Engineer: The target is the ribosome-associated translation inhibitor RaiA from a Gemmatimonadota bacterium: MKVEIVARHCELDDALREKAESIVDRWPRYDSSASHARLAFDVQGSSHTVDAQVWRDRHEPVAAKGEGGDFRAALDEVDERIRRILRKDKQKRSKHQTEPADFPG

The starting design is an 83-residue minibinder: MSEEERREALARAAFNRAKRDLRYLVELARRARSKEEKVFYRNLASDTKDAFTNYQDEIGFSYDDAYDYLDEIFEGLKEVVRQ

Predicted starting complex, target first:
């Protein structure tokens, strides 16, 4: 899965970038149509945020925001929210639209 | 023992270890005297969750329910750090 990382008002060390890439690489397990993600990291005062946008083949993009006292916390929160959206959306499609059978991850 | 049975046993053992480790890190975070120590244990818990996920990928056996369970434990840890 492709990932674009943007940093605003901050610099990201290699460890945080590697963690973000690892997290994004797990998202297709929940929805195999996920193909590209953009993570925007920002900090204002002590509030750290990560905005995630996930593009999917033949489906609307999903988005979520995570926030915390540091980027690790914000990144973990956005990961949980994206995974929840992807699971919920896939479950709805499975009940209402059993076509096409998508490629499992 | 079949290869699939072996992979499943390894994944189950790894999952049980991850659960135990996360619960212990929650306890350490609760007892920590400073927010910095609590954050340290939270970060270790995040790394533990990631290592388990990567291990499942490596062996080719995944428990979908495992992520939800570990996330639930991790939510308790975020609450401890917030306090």
């Amino acid at each position: 899965m492709k990932v674009e990382i943007v940093a605003r008002h901050c610099e990201l060390d290699d460890a945080l970038r590697e963690k973000a890439e690892s997290i994004v690489d797990r998202w297709p397990r929940y929805d195999s149509s996920a193909s590209h993600a953009r993570l925007a990291f920002d900090v204002q005062g002590s509030s750290h945020t990560v905005d995630a946008q996930v593009w999917r083949d033949r489906h609307e993009p999903v988005a979520a925001k995570g926030e915390g006292g540091d980027f690790r916390a914000a990144l973990d929160e956005v990961d949980e929210r994206i995974r929840r959206i992807l699971r919920k959306d896939k479950q709805k499609r499975s009940k209402h639209q059993t076509e096409p059978a998508d490629f499992p991850g | 023992m079949s290869e699939e049975e072996r992979r499943e046993a390894l994944a189950r053992a790894a999952f049980n270890r991850a659960k135990r480790d996360l619960r212990y890190l929650v306890e350490l975070a609760r007892r920590a005297r400073s927010k910095e120590e609590k954050v340290f244990y939270r970060n270790l818990a995040s790394d533990t969750k990631d290592a388990f996920t990567n291990y499942q990928d490596e062996i080719g056996f995944s428990y979908d329910d495992a992520y939800d369970y570990l996330d639930e434990i991790f939510e308790g840890l975020k609450e401890v750090v917030r306090q």

How does it sit on the target?

Analyst: Every structure and outcome here is a computed prediction, not a measurement. Binder helix 2 lays down a row of polar contacts: R42 pairs with target D70, S46 hydrogen-bonds to target K19, R72 and D76, and binder D47, D50 and D57 meet the target's basic K19, R26, R29 and R72. Helix 3 adds salt bridges to target E80, R83 and R87.

Engineer: Binder Y67, in helix 3, hydrogen-bonds to target R29. What does Y to W at position 67 do?

Analyst: It scores about level with the start, which remains the reference, our best design so far. W67 rests against target Y30 instead, so the new packing may just offset the lost hydrogen bond.

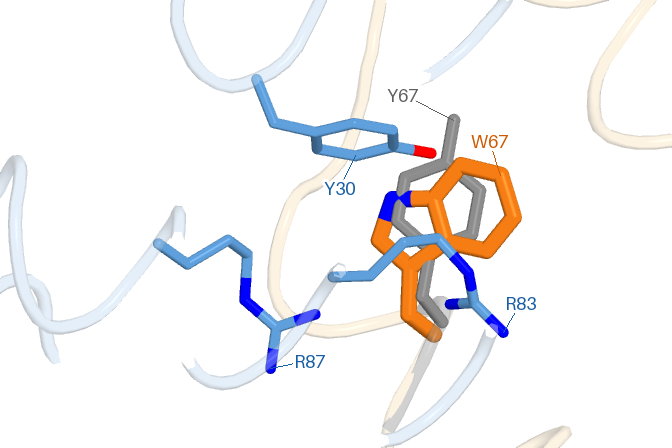
Y to W at position 67, with the old side chain gray, the new one orange, and target Y30, R83 and R87 blue. Only one of the repeated predictions is pictured each time, with dashes for its possible hydrogen bonds; the text goes by what most predictions agree on, which may be fewer bonds.

Engineer: Next door, binder D68 forms a salt bridge with target R87. What about D to F at position 68?

Analyst: That design scores above the reference and replaces it. F68 lies against R87, while binder D65 takes over the salt bridge. An aromatic ring suits arginine's flat, charged end, so the binder probably gains packing without giving up a charge pair.

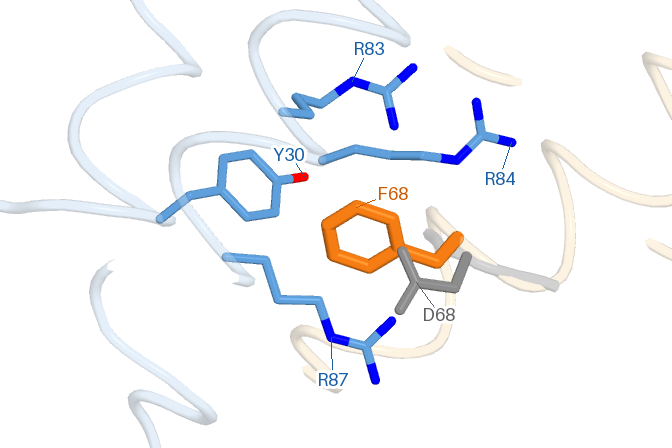
D to F at position 68, with target Y30, R83, R84 and R87.

Engineer: Binder D64, in a loop, has no stable target contact. And D to F at position 64?

Analyst: It scores below the reference. F64 does reach target Y30, so the contacts don't explain the drop. Perhaps aspartate better supports the loop's shape.

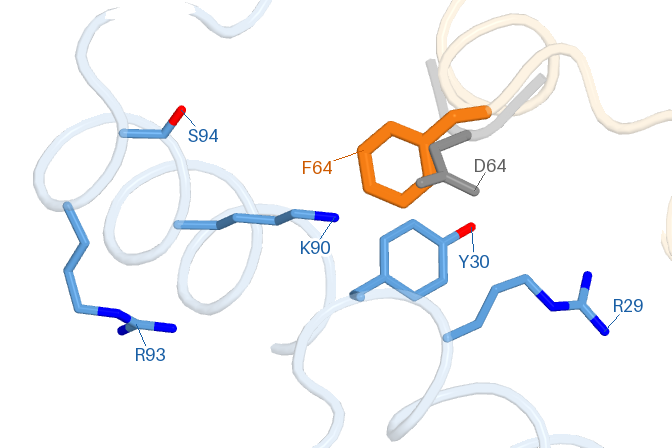
D to F at position 64, with target R29, Y30, K90, R93 and S94.

Engineer: How about R to Q at position 12? That arginine in binder helix 1 has no regular partner on the target.

Analyst: The design scores much like the reference, and R12 stays. Glutamine finds no partner either, which may be why losing the charge matters little.

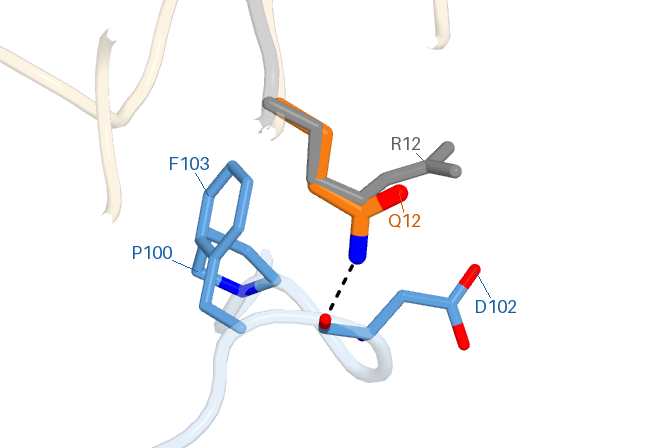
R to Q at position 12, with target P100, D102 and F103.

Engineer: Binder R42, in helix 2, pairs with target D70 and leans on A73. What follows from R to N at position 42?

Analyst: It scores far below the reference, and the binder can no longer be placed reliably. Asparagine is short and neutral, so it presumably cannot replace the salt bridge to D70.

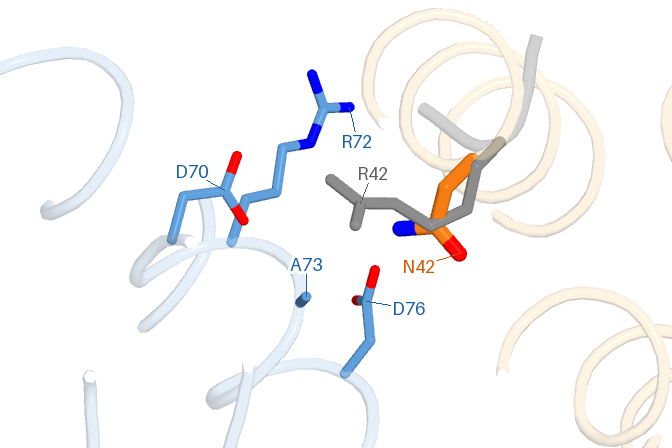
R to N at position 42, with target D70, R72, A73 and D76.

Engineer: In helix 3, binder F74 sits against target D76. What happens with F to K at position 74?

Analyst: This one scores below the reference. K74 pairs with target E80, but binder K78 loses its own bridge there. Binder D47 gains a bridge to target K19, while hydrogen bonds from binder N43 to target R72 and binder S46 to target K19 disappear. The ring may help seat both helices.

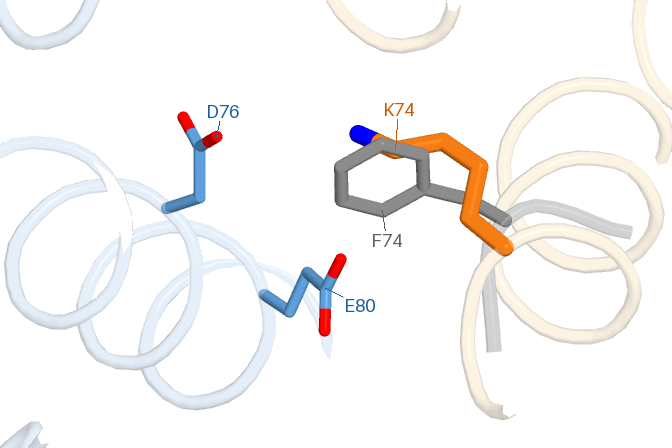
F to K at position 74, with target D76 and E80.

Engineer: Binder D47, in helix 2, has a salt bridge to target R72. How does D to E at position 47 fare?

Analyst: It scores far below the reference. E47 still pairs with R72, so the contacts leave the size of the loss unexplained. The extra methylene may fit poorly at this spacing.

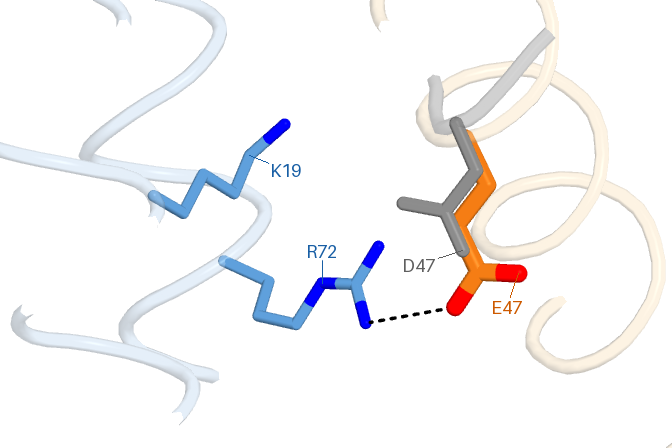
D to E at position 47, with target K19 and R72.

Engineer: A turn along, binder D50 bridges target K19 and R26. What about D to E at position 50?

Analyst: The design scores below the reference. E50 keeps both bridges, presses against R26 and hydrogen-bonds to target S22. Target K19 gains a bridge to binder D47 but loses its hydrogen bond to binder S46. The longer acid may disturb this shared network despite adding contacts.

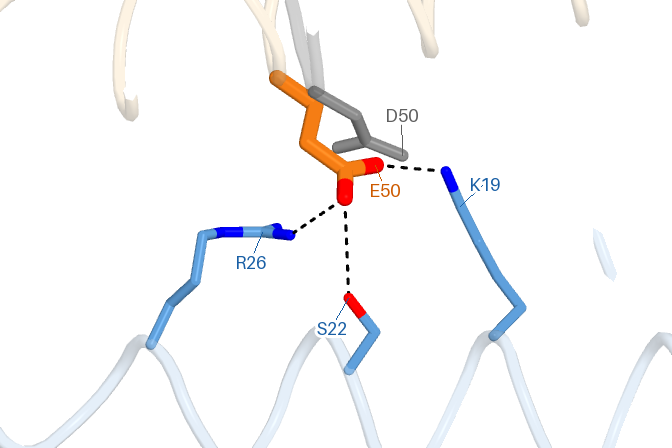
D to E at position 50, with target K19, S22 and R26.

Engineer: Binder A45, also in helix 2, makes no lasting target contact. What does A to G at position 45 give?

Analyst: It scores above the reference, so G45 is carried forward with F68. Glycine makes no lasting contact either, and it usually destabilizes helices. A small adjustment of helix 2 is conceivable, but the contacts offer no explanation.

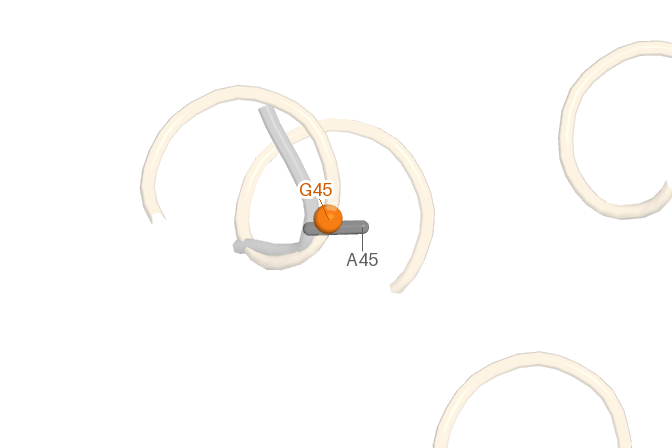
A to G at position 45, with no target residue near enough to draw.

Engineer: And N to F at position 16, where the asparagine in binder helix 1 has no consistent target contact?

Analyst: That scores below the reference. F16 gains no partner, so the cause is unclear. A large hydrophobic group may simply be unsuited to this spot.

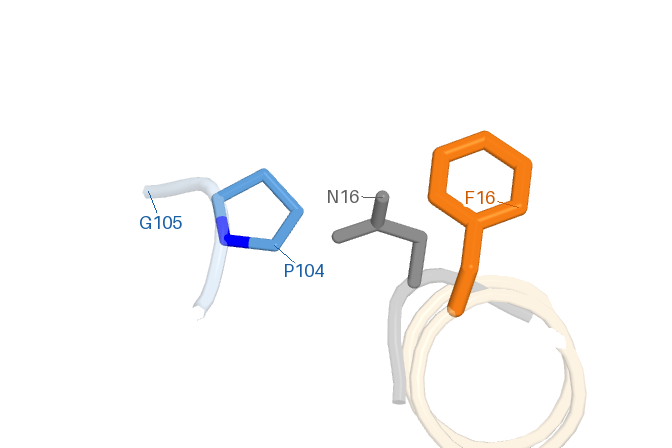
N to F at position 16, with target P104 and G105.

Engineer: Back to binder R42, which meets target D70 and A73. What about R to Y at position 42?

Analyst: The design scores far below the reference, with no dependable binding arrangement. Tyrosine offers bulk but, like asparagine, no positive charge. Together they suggest that this position needs a cation that reaches D70.

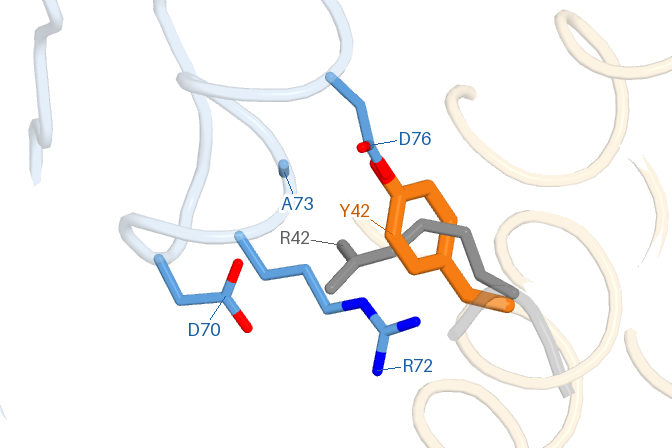
R to Y at position 42, with target D70, R72, A73 and D76.

Engineer: Binder D65, in the loop, now pairs with target R87. What comes of D to Q at position 65?

Analyst: It scores far below the reference. Q65 touches target P100 instead, and binder S46 loses its hydrogen bond to target R72. Removing the acid that partners R87 is the likely cost, perhaps with a shift felt across the interface.

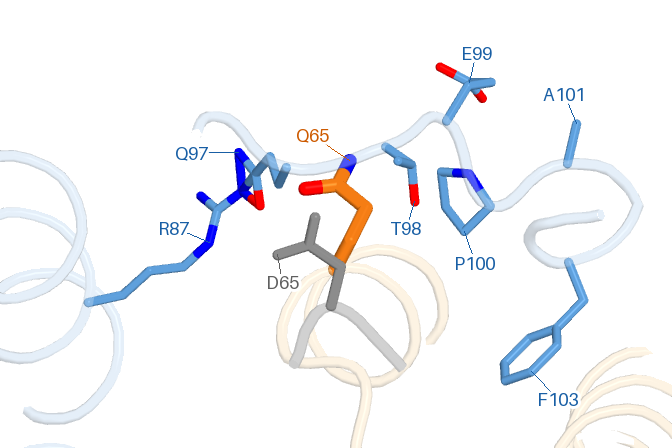
D to Q at position 65, with target R87, P100 and nearby residues.

Engineer: In the current reference, binder Y67 nestles against target Y30, R83 and R87. How does Y to F at position 67 do?

Analyst: It scores below the reference. F67 retains only the R83 contact, although binder A66 now meets target F103. The mutation removes just a hydroxyl, suggesting that a polar group helps among these tyrosine and arginine neighbours.

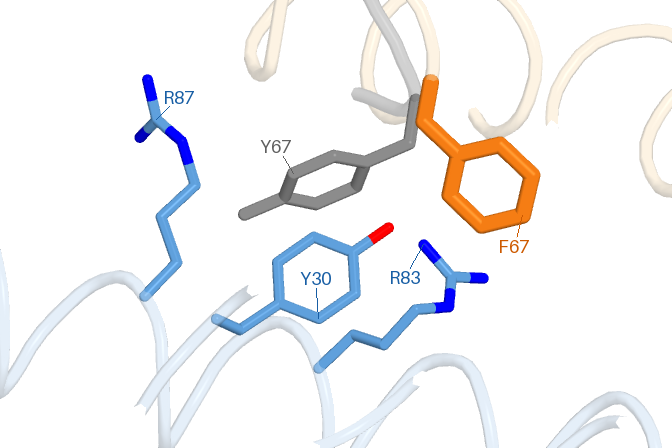
Y to F at position 67, with target Y30, R83 and R87.

Engineer: The binder's own K19, in helix 1, has no firm target contact in the reference. What about K to M at position 19?

Analyst: This mutation scores below the reference. M19 has no firm contact either, and binder Y67 loses its packing against target R83. The effect may be indirect, by a route the contacts don't reveal.

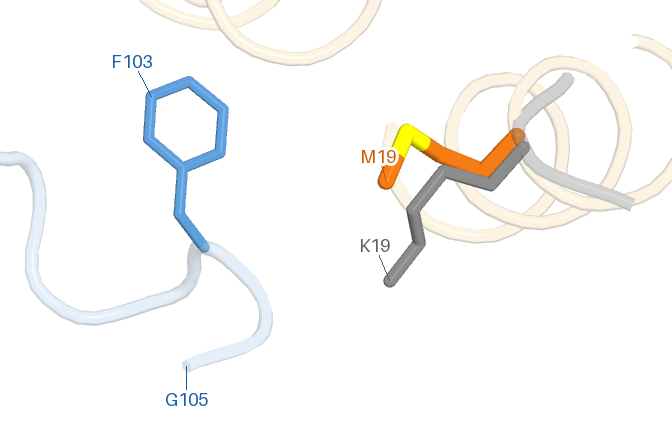
K to M at binder position 19, with target F103 and G105.

Engineer: Binder S46, in helix 2, hydrogen-bonds to target K19, R72 and D76. What happens with S to R at position 46?

Analyst: The design scores far below the reference, and its placement becomes uncertain. Arginine probably crowds a space that fits serine, while bringing positive charge next to two basic target residues.

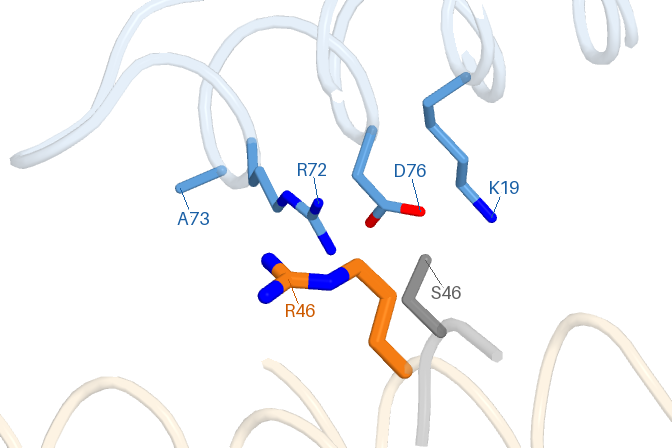
S to R at position 46, with target K19, R72, A73 and D76.

Engineer: Binder Y69, in helix 3, only grazes target P100. And Y to W at position 69?

Analyst: It scores on a par with the reference, so Y69 stays. W69 lies against target P104, but binder S62 loses a hydrogen bond to target R29. The two changes may cancel.

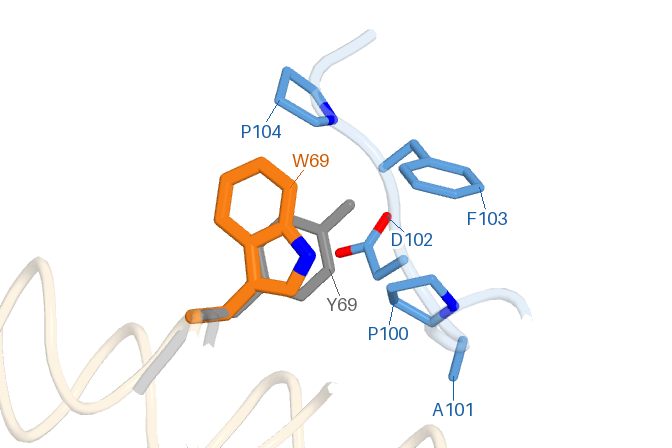
Y to W at position 69, with target residues P100 through P104.

Engineer: Binder Y67 still sits against target Y30, R83 and R87. What does Y to D at position 67 do?

Analyst: It scores above the reference and takes its place. D67 hydrogen-bonds to Y30, binder F68 now also reaches Y30, and binder T53 settles against target R29. A small acid plausibly suits these basic surroundings and leaves room for F68. Tyrosine, tryptophan and aspartate all have a polar group that phenylalanine lacks, which may matter, though the tryptophan design predates F68.

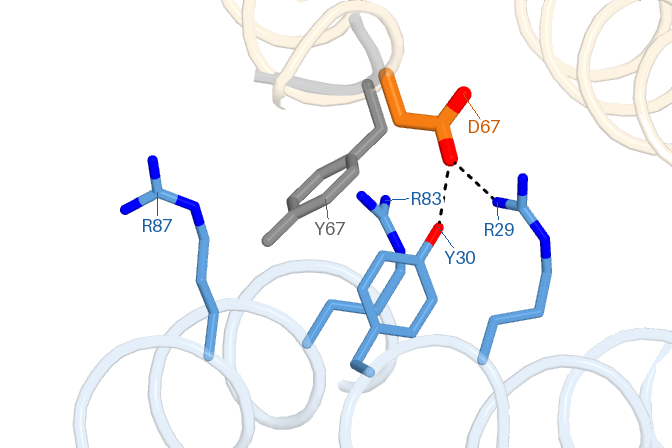
Y to D at position 67, with target R29, Y30, R83 and R87.

Engineer: Binder E27, in helix 1, makes no sustained target contact. What about E to R at position 27?

Analyst: It scores about the same as the reference, and E27 is kept. R27 also lies away from the target, probably too far for the charge reversal to matter.

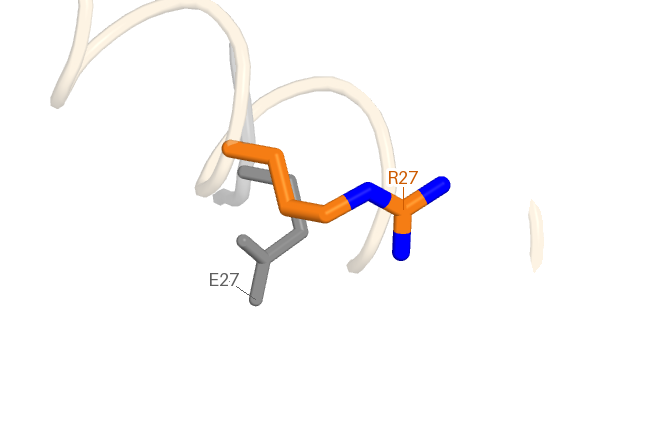
E to R at position 27, with no target residue near enough to draw.

Engineer: Which design is best overall?

Analyst: The one combining D to F at position 68, A to G at position 45 and Y to D at position 67: MSEEERREALARAAFNRAKRDLRYLVELARRARSKEEKVFYRNLGSDTKDAFTNYQDEIGFSYDDADFYLDEIFEGLKEVVRQ

It scores far above the start, and its interface is predicted with confidence.

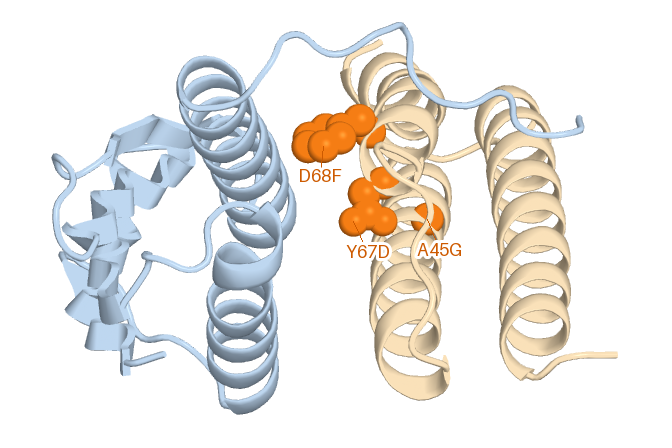
The whole final complex, with the target pale blue, the binder pale orange and the side chains that differ from the start as orange spheres.

Engineer: So what does this target want from a binder?

Analyst: The predictions favor closely fitted polar side chains along binder helix 2: arginine at 42 for target D70, a small hydrogen-bonding serine at 46, and aspartates at 47 and 50 for target K19, R26 and R72. Glycine is preferred to alanine at 45, for unclear reasons.

In the binder's loop and helix 3, they favor acids alongside aromatic rings: aspartate at 65 for target R87, aspartate at 67 for target Y30, phenylalanine at 68 against target Y30, R83, R84 and R87, and phenylalanine at 74 against target D76.

They argue against neutralizing binder positions 42 or 65, lengthening the acids at 47 or 50, and putting a long basic side chain at 46 or 74. Phenylalanine at 16, 64 or 67 and methionine at 19 are also disfavored. On this highly charged surface, predicted binding appears to depend more on matching charge and side-chain length than on simply adding contacts.